# Editing a nanobody against a Corynebacterium YlxR domain-containing protein

Target sequence: MSEGTCTSVPSQGPVRTCIASRRTLPVQRLLRCVAVRDGDGADATVRVVPDPRRRLPGRGAWITPTVEAYETAVQRRAFARALHVPADADTQLVLEHIGAAKEKETDY

Starting nanobody (VHH): QVQLQESGGGLVQPGGSLRLSCAASGSVSSINNMGWYRQPPGKQREWVATINKKGSAVYADSVKGRFAISRDNAKNTVYLQMNDLKPEDTAVYYCNALQPGATSWGQGTQVTVSS

Predicted starting complex, target first:
């Protein structure tokens, strides 16, 4: 009856490395971000979008959801490296998400 | 390598407006995001608004609908239009500029909202 021993395991579960701090943290303390490509060919743009429900396909980058971590990630080009996207990929939606979450729990 | 010069702060009554400016000079071609932070008396500095090179802007919830950030890339200048000012908007306002490997900050400009 191994599944009946505990339904809440706060210290266990998947962990990921924050791209800004390089610390390994539980996924509950991190925001998953993914790259999306808008358009095709020469007009394609790349955006980095928040994926708080962890539903979007593809490579994920994980970041502590603070403005400080976001700025560190931009300064270090950490989104570009983690997501294999150009350094000029638009990350503004990630910052918008983080700014909203600072004042209350996020409502995605 | 980037120098930032803020201006436009001052004393204003509740409900009033101010327009802040931040002019960047030096190695400006690598600047990506520019933004505004503020430090209220006795509190930690907090994020207000950010704008990227394409003019896409994001705001803290506390200022949405009242503040508007804009950017003139030809002048390397960012603006913060502050409307419907409230006493809780009283703070030193700082401009910043993000570039690869560096973050630059201005000296700050005081905004005081008081009757």
């Amino acid at each position: 009856m191994s599944e009946g021993t505990c339904t809440s395991v706060p210290s266990q579960g998947p962990v990921r490395t924050c791209i800004a701090s390089r610390r390994t943290l539980p996924v509950q303390r991190l925001l998953r971000c993914v790259a999306v490509r808008d358009g095709d060919g020469a007009d394609a743009t790349v955006r980095v979008v928040p994926d708080p429900r962890r539903r979007l396909p593809g490579r994920g980058a994980w970041i502590t959801p603070t403005v400080e971590a976001y700025e560190t990630a931009v300064q270090r080009r950490a989104f570009a490296r983690a997501l294999h996207v150009p350094a000029d990929a638009d990350t503004q939606l990630v910052l918008e998400h983080i700014g909203a979450a600072k004042e209350k729990e996020t409502d995605y | 390598q980037v120098q930032l010069q803020e201006s436009g702060g001052g004393l204003v009554q509740p409900g009033g407006s101010l327009r802040l400016s931040c002019a960047a000079s030096g190695s400006v071609s690598s600047i990506n995001n520019m933004g505004w932070y503020r430090q209220p008396p006795g509190k930690q500095r907090e994020w207000v608004a950010t704008i990227n090179k394409k003019g896409s802007a994001v705001y803290a919830d506390s200022v949405k609908g009242r503040f508007a950030i804009s950017r003139d890339n030809a002048k390397n200048t960012v603006y913060l239009q502050m409307n419907d000012l409230k006493p809780e908007d009283t703070a030193v306002y700082y401009c910043n500029a993000l570039q690869p490997g560096a973050t630059s900050w201005g000296q700050g400009t005081q905004v005081t909202v008081s009757s």

The site lay mainly on helices of the target, a YlxR domain-containing protein from Corynebacterium. From the binder's framework, Tyr37 rested against target Val67 and Glu71 and hydrogen-bonded to the latter, Trp47 covered target Val67, Leu95 and Gly99, and Asp61 met target Ala100. CDR2 lay along target Gln92, Leu95 and Glu96, while CDR3 reached target Glu71 and Val74. Numbering is sequential along each chain, with no antibody scheme applied.

All structures and changes in binding were computed, and none was measured. Each design was compared with the parent sequence, the best one up to that point, and an edit was kept only where stated.

## Design 1: I51K

Binder Ile51, in CDR2, only grazed target Gln92. With lysine there, the design ranked level with the parent sequence. Lys51 was just as marginal a contact, suggesting that this side chain mattered little to the interface. A new hydrogen bond from the backbone of binder Pro100 to target Arg77 brought no net gain.

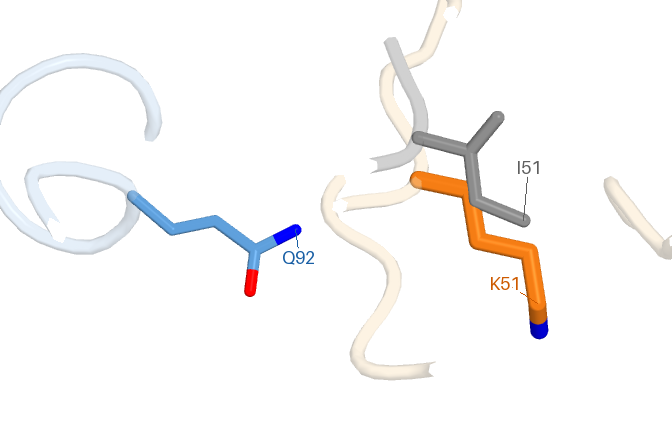
I51K near target Gln92, with the old side chain in gray, the new one in orange and the target in blue. Here and below, any dashes link polar atoms that lie close in one sampled model; the text goes by what most predictions agree on, which may be fewer bonds.

## Design 2: N33M

In CDR1, binder Asn33 brushed target Tyr70 and Gln92. Methionine was predicted to be harmless. Its longer, flexible side chain settled against target Gln92, apparently adding too little to matter.

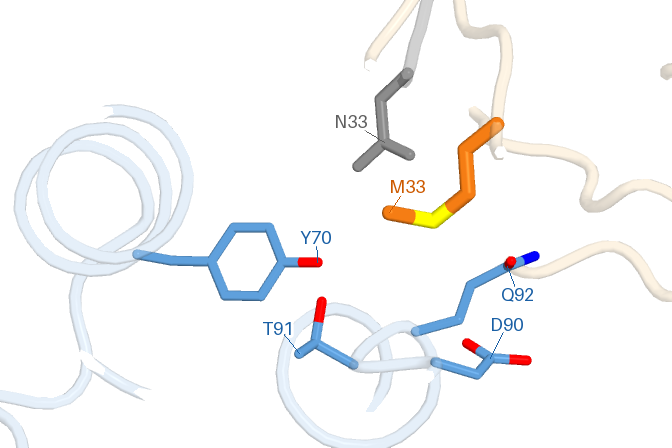
N33M with target Tyr70, Asp90, Thr91 and Gln92.

## Design 3: L98I

Binder Leu98, in CDR3, sat against target Glu71 and Val74. The isoleucine design ranked better and became the parent sequence. Ile98 kept both contacts and also reached target Gln75. Branching closer to the backbone probably fitted the same nonpolar volume more snugly to this helix.

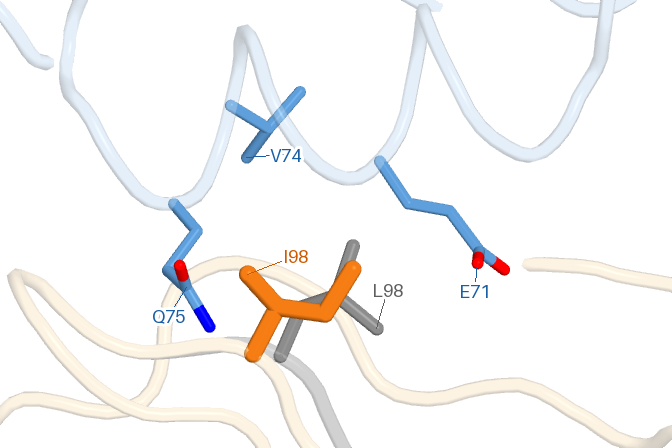
L98I with target Glu71, Val74 and Gln75.

## Design 4: V58I

In CDR2, binder Val58 contacted target Gln92, Leu95 and Glu96. Isoleucine was predicted to impair binding severely. Ile58 retained only target Leu95, and the binder shifted, parting its Thr50, Ile98 and Pro100 from target Leu95, Gln75 and Arg77, respectively. There may have been no room for an extra carbon.

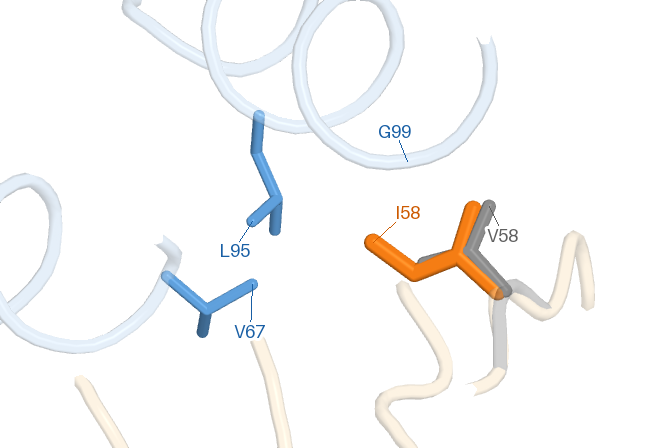
V58I with target Val67, Leu95 and Gly99, the old binder overlaid on the new pose.

## Design 5: Q99N

Binder Gln99, in CDR3, made glancing contact with target Gln75. The shorter amide scored below the parent sequence. Asn99 had no consistent partner, and binder Pro100 came away from target Arg77, so glutamine may have helped position the loop.

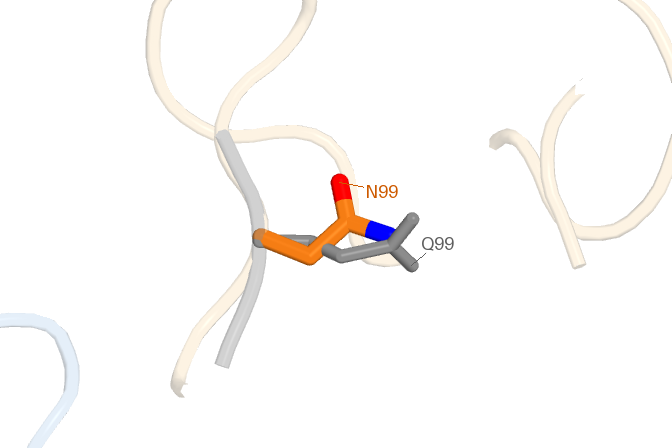
Q99N with the old binder overlaid on the new pose and no target residue near enough to draw.

## Design 6: G101F

Binder Gly101, in CDR3, shared a backbone-to-backbone hydrogen bond with target Gln75. Phenylalanine was predicted to be harmful. The ring leaned on target Arg77 and the binder moved, gaining contacts that included a salt bridge from its Arg45 to target Glu71. However, binder Tyr37 and Ser56 lost their hydrogen bonds to target Glu71 and Gln92, and binder Thr50 left target Leu95. The ring was probably too bulky for the earlier arrangement.

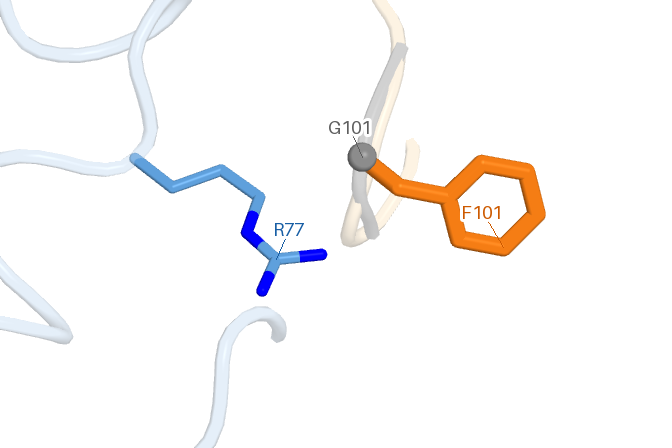
G101F with target Arg77, the old binder overlaid on the new pose.

## Design 7: V58S

Serine replaced binder Val58, which lay across target Gln92, Leu95 and Glu96. This design ranked worse. Ser58 hydrogen-bonded to target Gln92 and Glu96 but gave up Leu95. The pose changed, and although new contacts formed elsewhere, binder Thr50 and Ile98 lost packing. With isoleucine also unfavorable, the position seemed to need both the size and the nonpolar surface of valine.

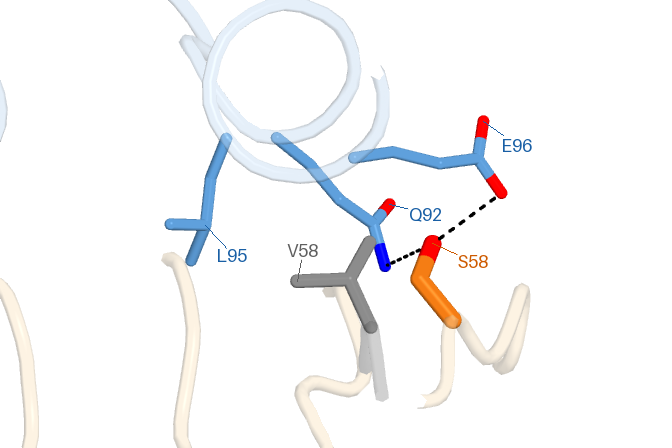
V58S with target Gln92, Leu95 and Glu96.

## Design 8: G101S

Binder Gly101, bonded through its backbone to target Gln75, was changed to serine. Predicted binding stayed about the same. Ser101 only skimmed target Gln75 and binder Thr103 lost its hydrogen bond to that residue, but the backbone of binder Pro100 gained one. Binder Asn96 also bonded to target Glu71. A small side chain apparently let the loop trade one set of bonds for another.

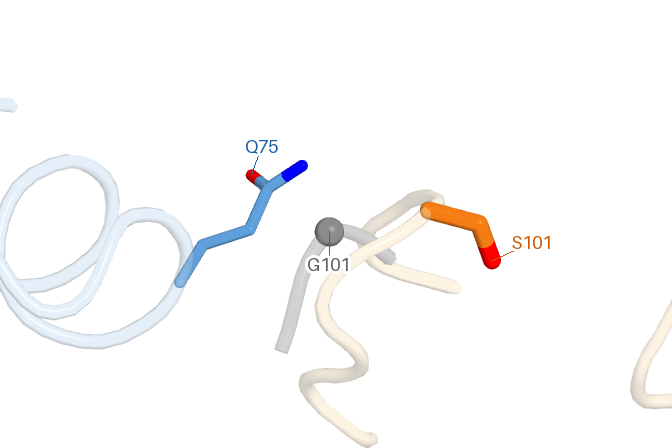
G101S beside target Gln75.

## Design 9: S56A

In CDR2, binder Ser56 made a backbone hydrogen bond to target Gln92. The alanine design was expected to be a weaker binder. That bond survived removal of the hydroxyl, while binder Thr103, in another loop, lost its bond to target Gln75. The local contacts did not explain the result.

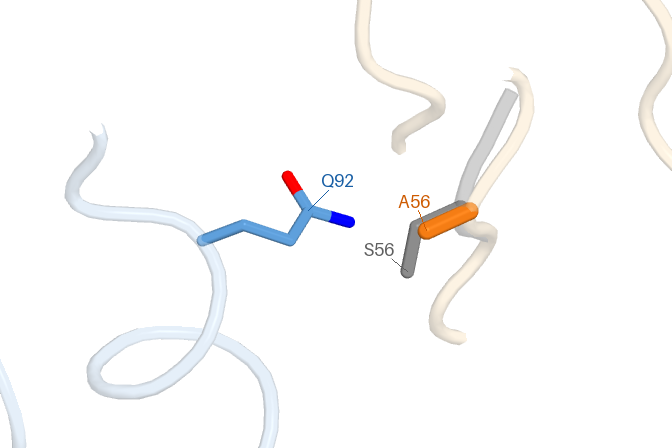
S56A with target Gln92, the old binder overlaid on the new pose.

## Design 10: N32D

Binder Asn32, in CDR1, scarcely reached target Val74. Aspartate was predicted to improve binding and was carried forward with L98I. Asp32 itself held no stable contact. Elsewhere, binder Lys54 formed a salt bridge with target Asp88, binder Asp61 met target Ala100, and binder Asn96 hydrogen-bonded to target Glu71. The benefit therefore looked indirect.

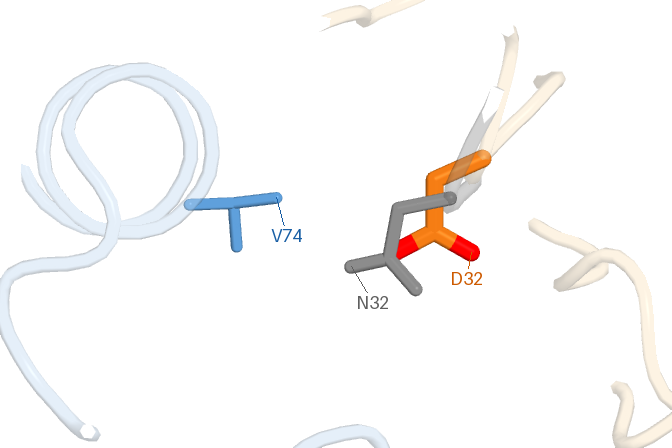
N32D near target Val74.

## Design 11: P100T

In the parent sequence, binder Pro100 of CDR3 lightly touched target Gln75 and Arg77. Threonine left the ranking essentially unchanged. Thr100 lay against target Arg77 and hydrogen-bonded to it, a gain perhaps offset by the loss of proline's rigidity.

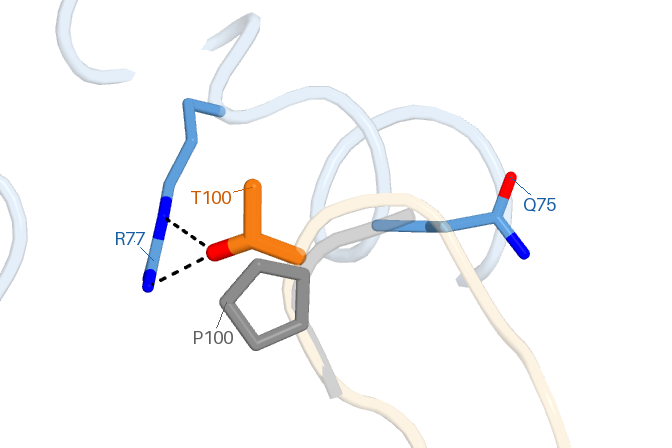
P100T with target Gln75 and Arg77.

## Design 12: I98S

Binder Ile98 spanned target Glu71, Val74 and Gln75. With serine in its place, the design scored far below the parent sequence. Ser98 kept only a faint contact with target Val74. The binder also lost the Lys54 salt bridge and the hydrogen bonds from Asn96 and Thr103. Nonpolar bulk here probably seated CDR3 and supported those polar contacts.

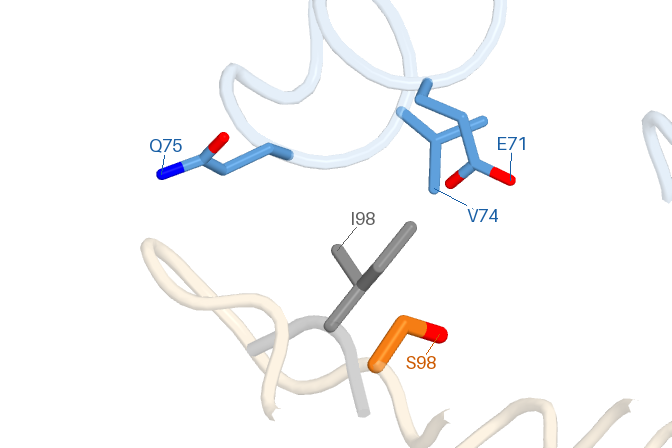
I98S with target Glu71, Val74 and Gln75.

## Design 13: I98L

This edit returned binder Ile98, in contact with target Glu71, Val74 and Gln75, to leucine. The design ranked worse. Leu98 held the first two but missed target Gln75, as it had at the start. Since the two residues are isomers, shape was the likely cause.

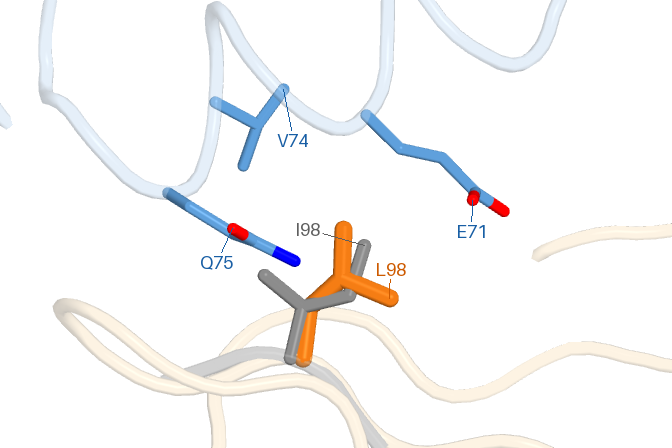
I98L with target Glu71, Val74 and Gln75.

## Design 14: N96S

Binder Asn96, in CDR3, donated a hydrogen bond to target Glu71. Serine was predicted to impair binding. Ser96 found no lasting partner, probably because its shorter side chain could not reach the carboxylate.

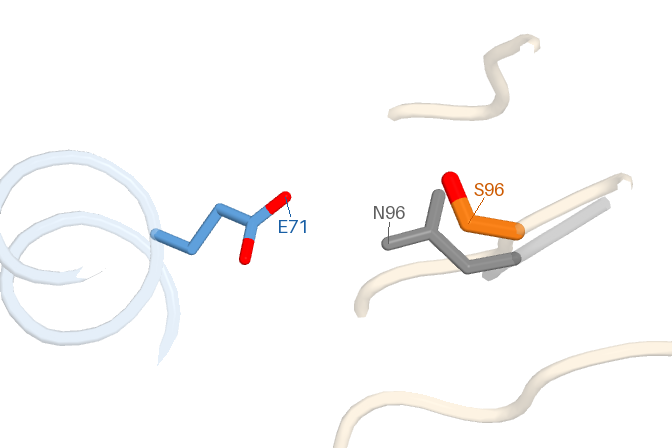
N96S near target Glu71.

## Design 15: N52F

In CDR2, binder Asn52 rested on target Gln92. Phenylalanine scored above the parent sequence and was kept. Phe52 covered both Gln92 and Leu95 of the target, plausibly burying more hydrophobic surface.

Other contacts rearranged too. Binder Asp32 formed a salt bridge with target Arg77, and binder Lys54 switched from target Asp88 to Asp90. Binder Ser56 exchanged its backbone hydrogen bond to target Gln92 for a side-chain one, while binder Tyr37 left target Val67.

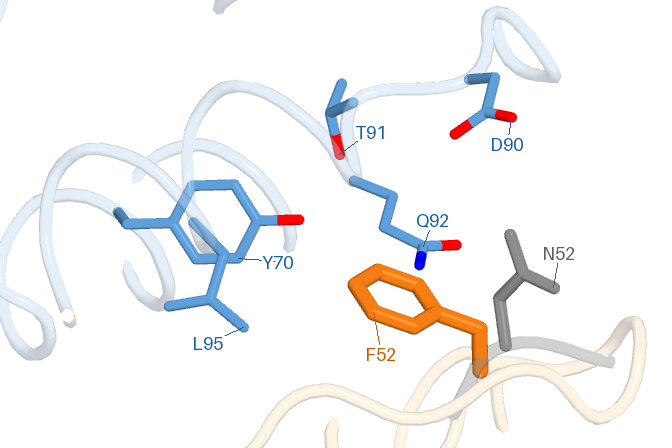
N52F with target Tyr70, Asp90, Thr91, Gln92 and Leu95.

## Design 16: D32I

Isoleucine replaced binder Asp32, now paired with target Arg77. The edit was predicted to be neutral. Ile32 gave up the salt bridge and lay against target Val74 instead. Nonpolar contact may have compensated, or the charge pair may have contributed little.

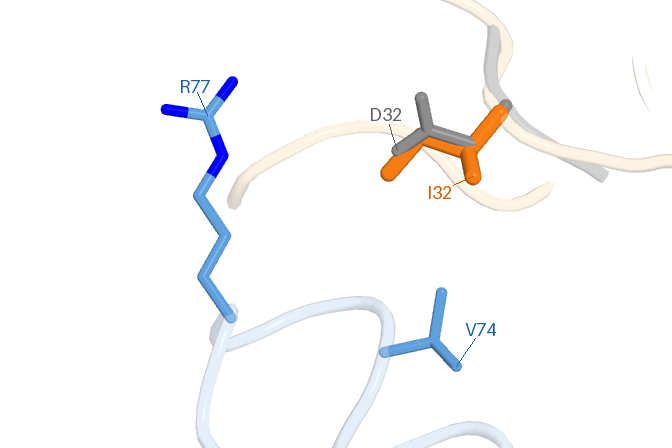
D32I with target Val74 and Arg77.

## The sequence with L98I, N32D and N52F

Design 15 was the best overall. It ranked far better than the starting nanobody, and its interface was predicted with confidence.

Final nanobody: QVQLQESGGGLVQPGGSLRLSCAASGSVSSIDNMGWYRQPPGKQREWVATIFKKGSAVYADSVKGRFAISRDNAKNTVYLQMNDLKPEDTAVYYCNAIQPGATSWGQGTQVTVSS

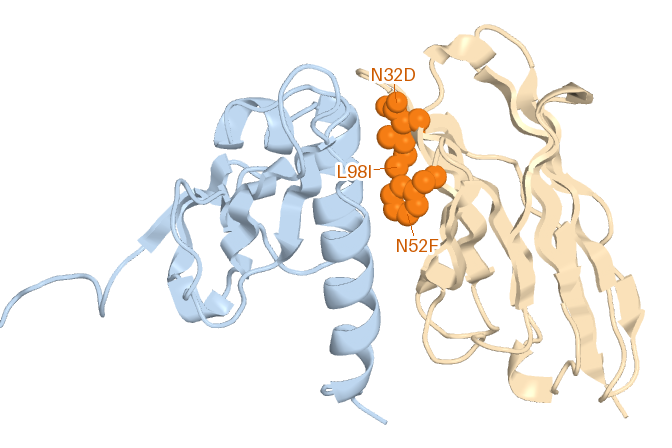
The whole final complex, with the target in pale blue, the binder in pale orange and the N32D, N52F and L98I side chains as orange spheres.

## What this target wants from a binder

The predictions favored closely fitted nonpolar side chains on two helical patches. At target Glu71, Val74 and Gln75, binder position 98 did best with isoleucine, less well with leucine and far less well with serine. Binder Tyr37 and Asn96 supplied hydrogen bonds to target Glu71, and position 96 appeared to need asparagine's reach.

At target Gln92, Leu95 and Glu96, the predictions favored an aromatic ring at binder position 52, valine at 58 and serine over alanine at 56. Binder Trp47 and Thr50 also covered target Leu95, and binder Lys54 paired with target Asp90, though these were never edited.

Binder positions 33, 51 and 100 each tolerated the one alternative tried, and position 32 did about equally well with aspartate or isoleucine. The predictions argued against enlarging binder Val58 or making it small and polar, shortening binder Asn96 or Gln99, and placing a large ring at binder position 101, where glycine or serine fitted. New polar contacts did not make up for lost packing on the two patches in these models.